# Fitting a minibinder to a helical surface of mixed chemistry

How does a binder grip a surface where small nonpolar patches lie among hydroxyls, amides and charges? Burying carbon is favorable, but a buried polar group needs a partner to replace the water it loses. That was the problem posed by this site on a DUF1311 domain-containing protein from Acinetobacter.

The target sequence: MKKLMVTSSLLILGLQAAYADSKVSNQYTICMNKAGNTATMVQCLSNETARQDARLNKAYNGLISKQSKTRKQELQTAQRLWIKYRDANCKFYLDPNGGTIAQVKSANCVMNETLKRANELENLASL

The starting minibinder, 91 residues long: SDDDEINKKIDRALSPMVYKWSLFKLKVDYALADTDDDDEKKKIKSAAAKIAKKFIKEAEALKKLIKNADSMKTLIDLIADQKKGLAQLQQ

Co-folded model of the target and the binder:
């Protein structure tokens, strides 16, 4: 394994992390800066996805608890469709010919989509 | 050179393990969040625990093959997270 390929991927992911920096954890940034191979990069992304999923679920539960029965069903439907969209969209990033870099790209897609949805649900919950 | 080839094999095995575990955690989290029924949650947790044990077994087997310190640290952290997840499912 040549760390040069991981270094190139870290630069791309580093720019993406800076773009999402307002809500990405400090632990993710430290983890990714230290990552020396694709397995470690996927682990950094996996751990941050778990943190963002916790944010998402907190916002979702807070929002849904305030809704009428009809509005709960509307939000549940939207969330189920969003999960299907995220999984299908990010699976497309998993290029079968891309080796372990494809797993990094797909995991990065999952992290970013989860972060954006958490932000959206937090904004809705604040209304 | 032999070390480089072994490290590539390990990375090709370890990366998908980390990736699949990450997706599995999200699937379980969604399934638990999608029901209010405590009996259904218990069924989901029981099924998920069986699968988590398989993930742990596969990761422990890879641990026996690793000689590289960076890959070993990543694998140890993966197994720790898997065991944490299993413990939470068994509560």
């Amino acid at each position: 394994m040549k760390k040069l390929m991981v270094t190139s991927s870290l630069l791309i992911l580093g720019l993406q992390a800076a773009y999402a920096d307002s809500k990405v954890s400090n632990q993710y940034t430290i983890c990714m800066n230290k990552a020396g191979n694709t397995a470690t990069m996927v682990q950094c992304l996996s751990n941050e996805t778990a943190r963002q999923d916790a944010r998402l679920n907190k916002a979702y539960n807070g929002l849904i608890s305030k809704q009428s029965k009809t509005r709960k069903q509307e939000l549940q439907t939207a969330q189920r469709l969003w999960i299907k969209y995220r999984d299908a969209n990010c699976k497309f990033y998993l290029d079968p010919n891309g080796g372990t870099i494809a797993q990094v790209k797909s995991a990065n897609c999952v992290m970013n989509e989860t972060l954006k949805r958490a932000n959206e649900l937090e904004n809705l919950a604040s209304l | 050179s032999d070390d480089d080839e072994i490290n590539k094999k390990i990375d090709r095995a370890l990366s998908p393990m980390v990736y699949k575990w990450s997706l599995f955690k999200l699937k379980v989290d969604y399934a638990l969040a999608d029901t209010d029924d405590d009996d259904e949650k218990k069924k989901i947790k029981s099924a998920a625990a069986k699968i988590a044990k398989k993930f742990i077994k596969e990761a422990e087997a890879l641990k026996k093959l690793i000689k590289n310190a960076d890959s070993m640290k990543t694998l140890i952290d993966l197994i720790a997270d898997q065991k944490k997840g299993l413990a939470q499912l068994q509560q």

All the structures and binding outcomes here came from computation, and none was measured. Each mutant was built from the baseline, the best design up to that point, and compared with it. I will identify target residues as the target's; all others belong to the binder.

## Along the contact face of helix 1

Given S15Q and P16Q, the first mutant was expected to fall far short of the baseline in binding. S15 had rested against target A39 and T100 and hydrogen-bonded to target Q103, which P16 also touched. No reliable binding pose emerged, perhaps because two long glutamines could not fit where compact residues had been.

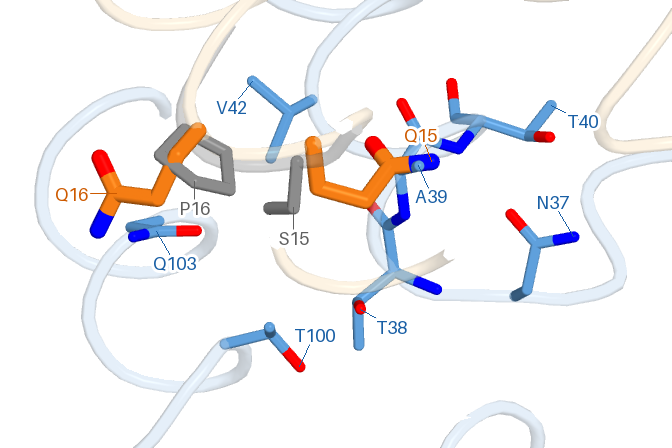
S15Q and P16Q are overlaid on the baseline pose near target A39, T100 and Q103, with old side chains gray, new ones orange and target residues blue. These views use one predicted model apiece and draw its polar contacts as dashes; the text goes by what most predictions agree on, which may be fewer bonds.

Next came D11E and R12S, which greatly diminished predicted binding. D11 had hydrogen-bonded to target T38, T100 and the backbone of A39, whereas position 12 only grazed target T100 before and after. Glutamate kept the charge but held no steady contact, and the binder shifted, suggesting that reach mattered here.

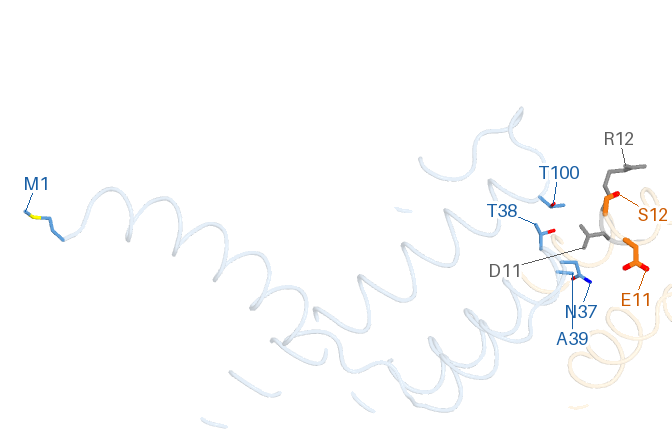
D11E and R12S are shown beside target T38, A39 and T100.

The binder with L23F, L26Y and Y30N was modelled to bind far less avidly than the baseline. L23 had brushed target V110, L26 had met target T49 and D53, and Y30 had leaned on target R80 and I83. With aromatic bulk redistributed along the helix, the mutant could not be placed confidently.

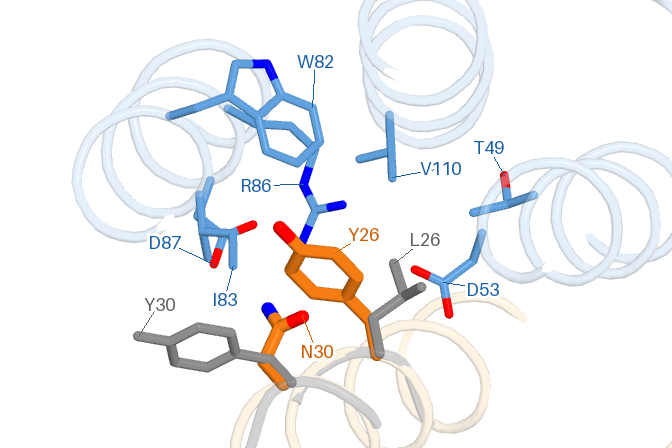
Y30N and L26Y are overlaid on the baseline pose near target T49, D53 and I83.

With S15L, P16T and S22N in place, the binder appeared in the predictions to underperform the baseline badly. T16 hydrogen-bonded to target Q103, and N22 preserved a bond to target S46. But the pose shifted: despite new contacts elsewhere, D11 lost its bonds to target T38 and A39, and L14 left that alanine. The larger L15 may have acted as a wedge.

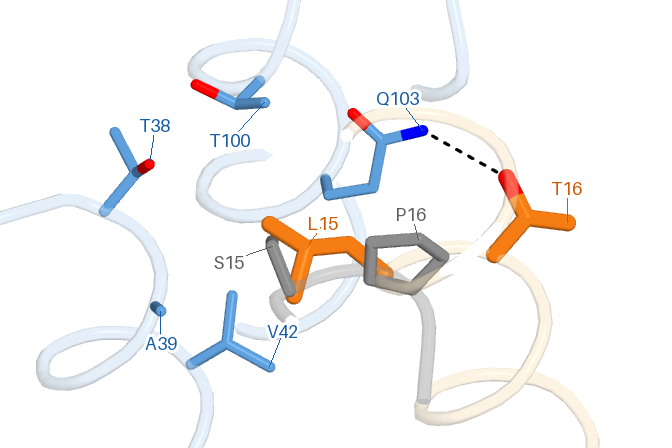
S15L and P16T appear with target A39, T100 and Q103.

When D11L and L14E were introduced, the computed verdict was severe impairment. Leucine could not supply the aspartate's hydrogen bonds, and glutamate put a charge where L14 had covered target A39. Either mismatch could explain why no dependable pose was found.

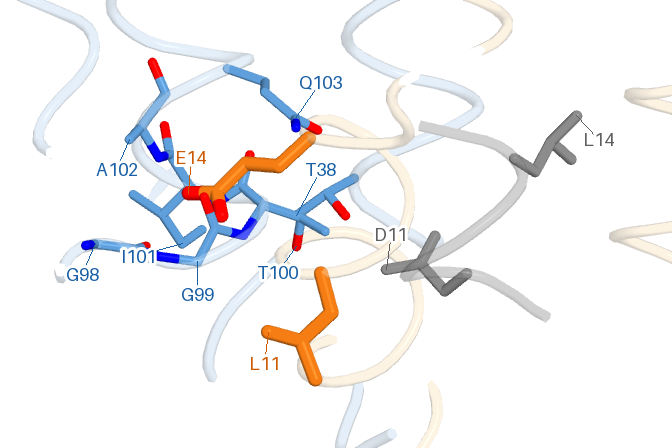
D11L and L14E are superimposed on the baseline pose near target T38 and T100.

Given V18Y, Y19L and D29E, binding was expected to fall short of the baseline. V18 had nestled against target V42 and Q43, Y19 against target L94, Q103, S106 and A107, and D29 had bonded to target N57. The mutant docked differently, with Y18 on target I83, L19 around target A50, and E29 by target K91 and L94. It therefore said little about each mutation's fit at the original site.

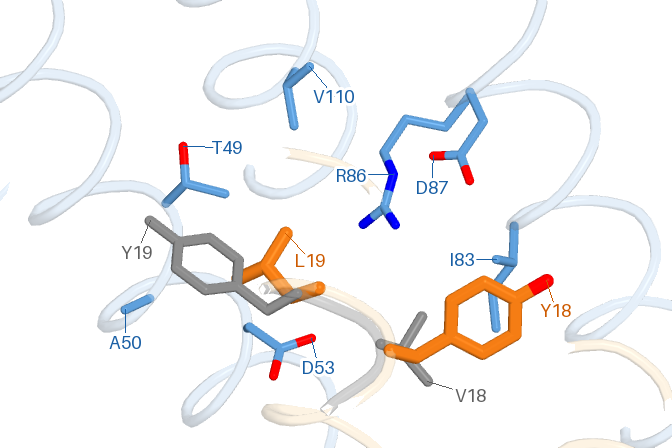
Y19L and V18Y appear near target T49, A50, D53 and I83, with the old binder overlaid on the new pose.

Y19L was then examined with L23K and L26E, and predicted binding dropped sharply. Leucines beside target V110, T49 and D53 became charged, and no trustworthy pose remained. Repulsion between E26 and target D53 was one plausible cause.

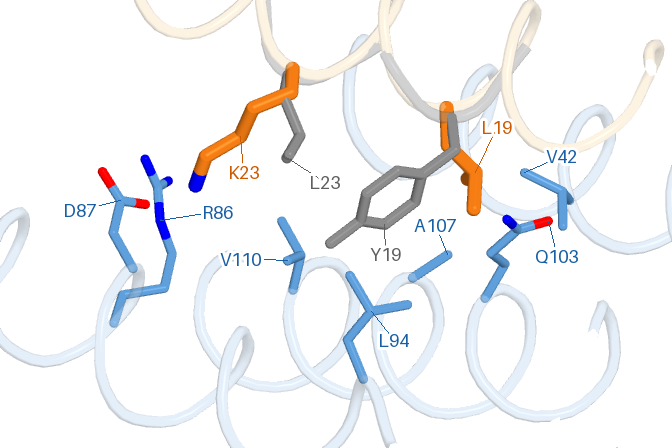
Y19L and L23K are overlaid on the baseline pose near target L94, A107 and V110.

The binder with S15A alone was predicted to bind far more avidly, and it became the baseline. Alanine stayed against target A39 and T100 but gave up serine's hydrogen bond to target Q103, while D11 lost its bonds to target T38 and A39. So the contacts alone did not explain the gain. Alanine favors helices and has no hydroxyl to strip of water, which probably suited this tight spot.

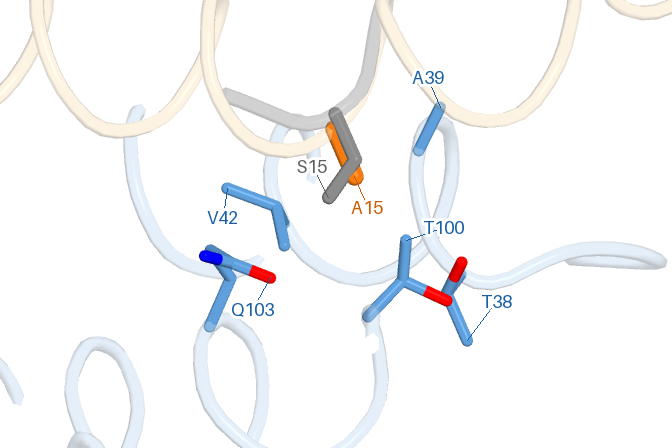
S15A is shown among target A39, V42, T100 and Q103.

## Helix 3 and the polar contacts of helix 1

With S22Q, D29L and T74I in place, the modelled binder greatly underperformed the baseline. The old residues had all made hydrogen bonds: S22 to target S46, D29 to target N57, and T74, on helix 3, to target T40 and Q43. The binder adopted another pose in which none of the replacements kept a lasting contact, so those bonds may have helped set its position.

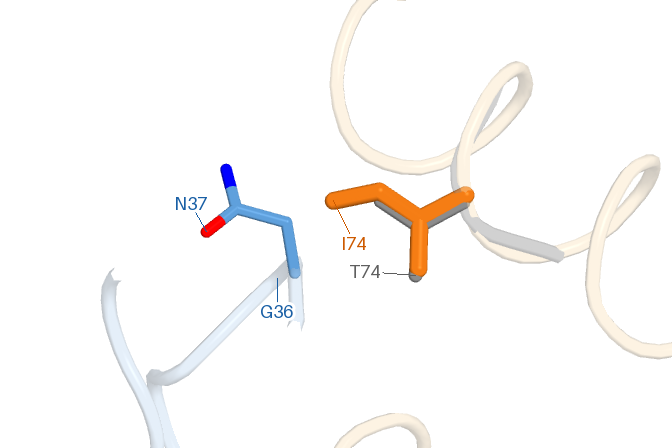
T74I appears near target G36 and N37, with the old binder overlaid on the new pose.

When L23F, D70E and T74N were introduced, the prediction was a large impairment. F23 reached target D87, E70 gained bonds to target G36 and T40, and N74 still bonded to that threonine. Elsewhere, however, S22, D29 and Y30 lost contacts with target S46, N57 and R80, respectively. Loosening along helix 1 may have outweighed the local gains.

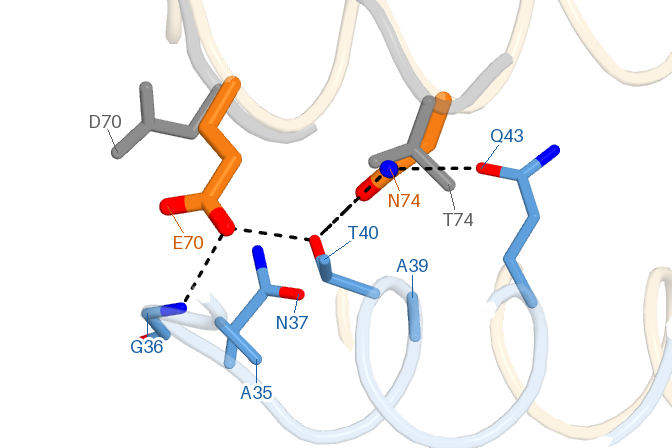
T74N and D70E are shown beside target G36, N37 and T40.

Given D29K alone, the mutant was expected to roughly equal the baseline, and it was not kept. An aspartate uncomfortably close to target D53, though bonded to target N57, became a lysine that formed a salt bridge with that acid. Y30 also gained a bond to target D53, but packing against target S46, T49 and R80 was lost. The effects seemingly cancelled.

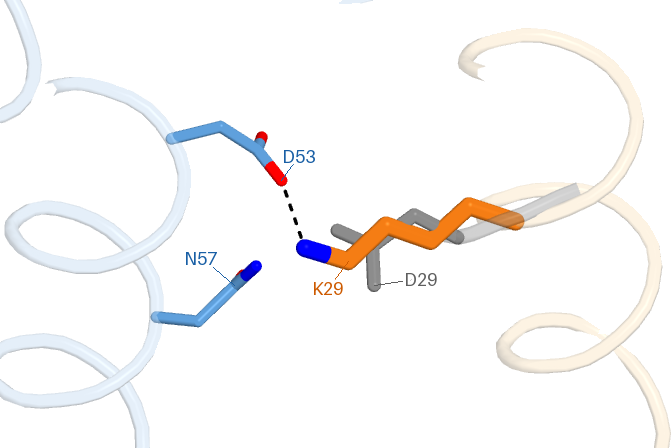
D29K is shown with target D53 and N57.

## The center of the interface and its edges

Next came V18L, Y19N and S22Y, which greatly reduced modelled binding. Asparagine replaced the ring that had covered target L94 and A107, while larger residues faced target V42 and S46. No pose was convincing, possibly because nonpolar contact was removed in one place and crowding added in another.

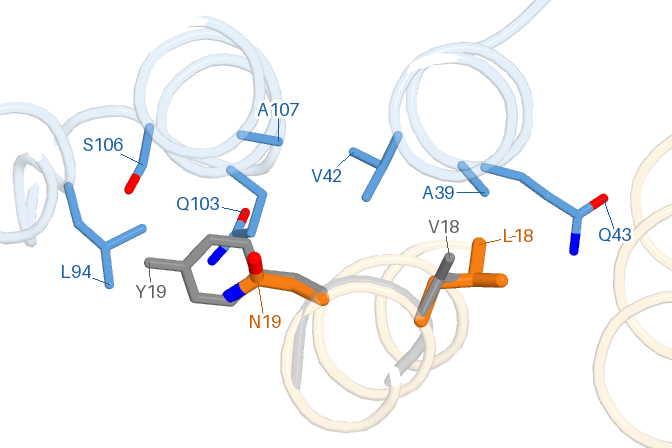
Y19N and V18L are overlaid on the baseline pose near target V42, L94 and A107.

The binder with Y19L and D70E was predicted to bind more avidly, and both mutations joined S15A in the baseline. Leucine lost tyrosine's bond to target S106 but still lay against target L94, Q103 and A107. Where D70 had only skimmed target N37, the longer glutamate hydrogen-bonded to target T40 and the backbone of G36. S71 also bonded to target N37, and D11 regained target T38. Notice that both mutations had appeared in losing combinations, and neither was tried alone.

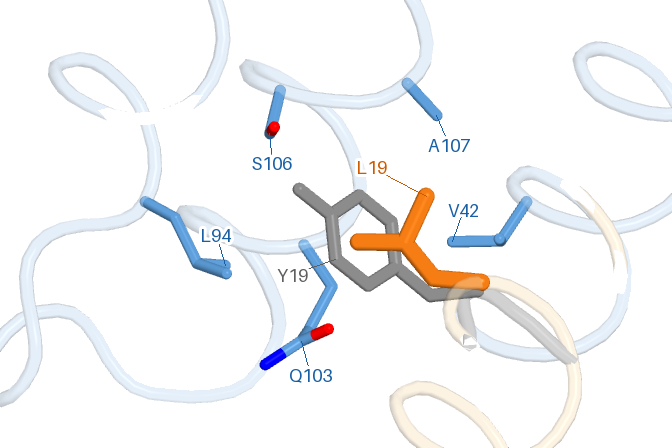
Y19L is shown among target L94, Q103, S106 and A107.

With R12P, D34A and the loop mutation D36T, the binder appeared to trail far behind the baseline in computed binding. R12 had touched target T100, D34 had formed a salt bridge with target R80, and D36 had no regular partner. A proline disrupting helix 1, or the missing salt bridge, could account for the lack of a reliable pose.

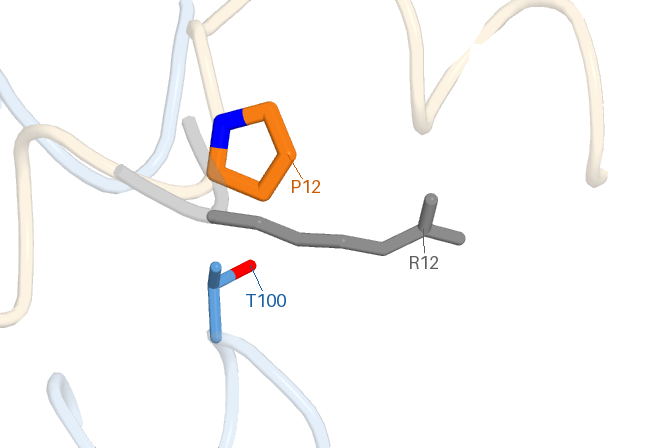
R12P is overlaid on the baseline pose beside target T100.

When R12S, V18I and D29K were introduced, the predicted verdict was improvement, and all three were carried forward. Isoleucine retained valine's contacts with target V42 and Q43 and added target A39. K29 paired with target D53, and Y30 bonded to target D53 and N57. S12 only grazed target T100, and some contacts with target T38, S46 and T49 lapsed. Since D29K had been neutral earlier, fuller packing at 18 was an attractive explanation, though not an isolated one.

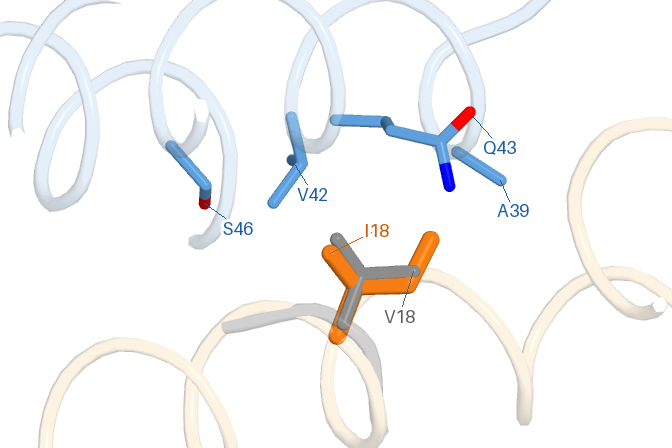
V18I is shown with target A39, V42 and Q43.

Given L14G and E70P, the mutant was expected to fall far below the baseline. Glycine hardly reached target A39, which leucine had covered, and proline lost the bonds to target G36 and T40. Both residues may also have destabilized their helices.

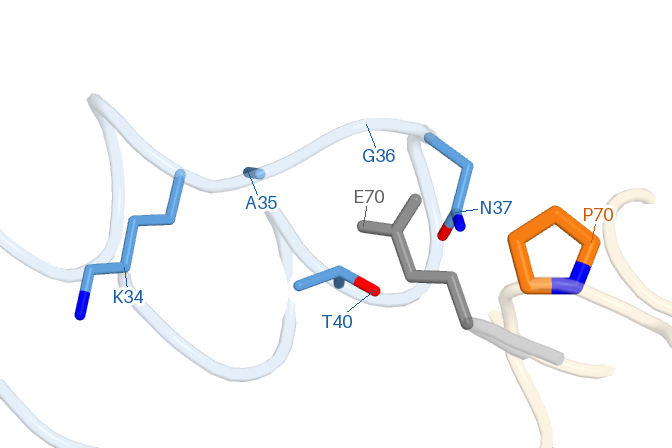
E70P is shown near target G36, N37 and T40.

## The interface as a whole

The best design combined R12S, S15A, V18I, Y19L, D29K and D70E. It was predicted to bind far better than the start, with a confidently modelled interface.

Its sequence: SDDDEINKKIDSALAPMILKWSLFKLKVKYALADTDDDDEKKKIKSAAAKIAKKFIKEAEALKKLIKNAESMKTLIDLIADQKKGLAQLQQ

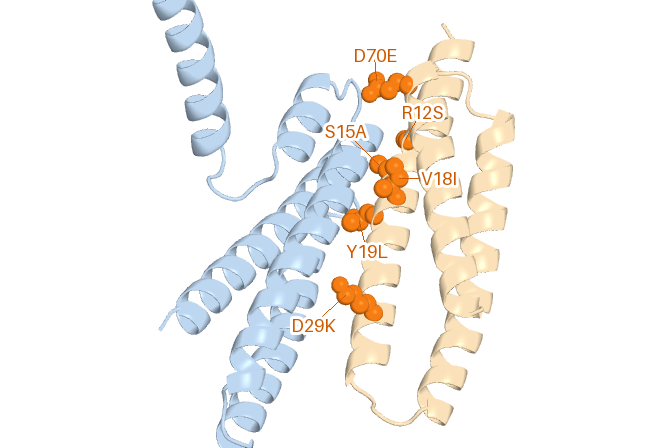
The whole final complex shows the target in pale blue, the binder in pale orange, and side chains that differ from the start as orange spheres.

So what did this target want? Most clearly, the predictions favored a small, nonpolar alanine at 15, facing target A39 and T100. Around it they favored nonpolar L14, P16, I18 and L19, continuing through L23 and L26, although that evidence came from combined mutations.

The favored polar contacts were a short S22 to target S46, K29 and Y30 to target D53, and acidic D34 to target R80. On helix 3, the reach of E70 and the hydroxyl of T74 suited the region around target T40.

The predictions disfavored combinations that put bulk at 15 or 22, placed charges at 14, 23 or 26, replaced D11 or T74, or brought new glycine or proline into the helices.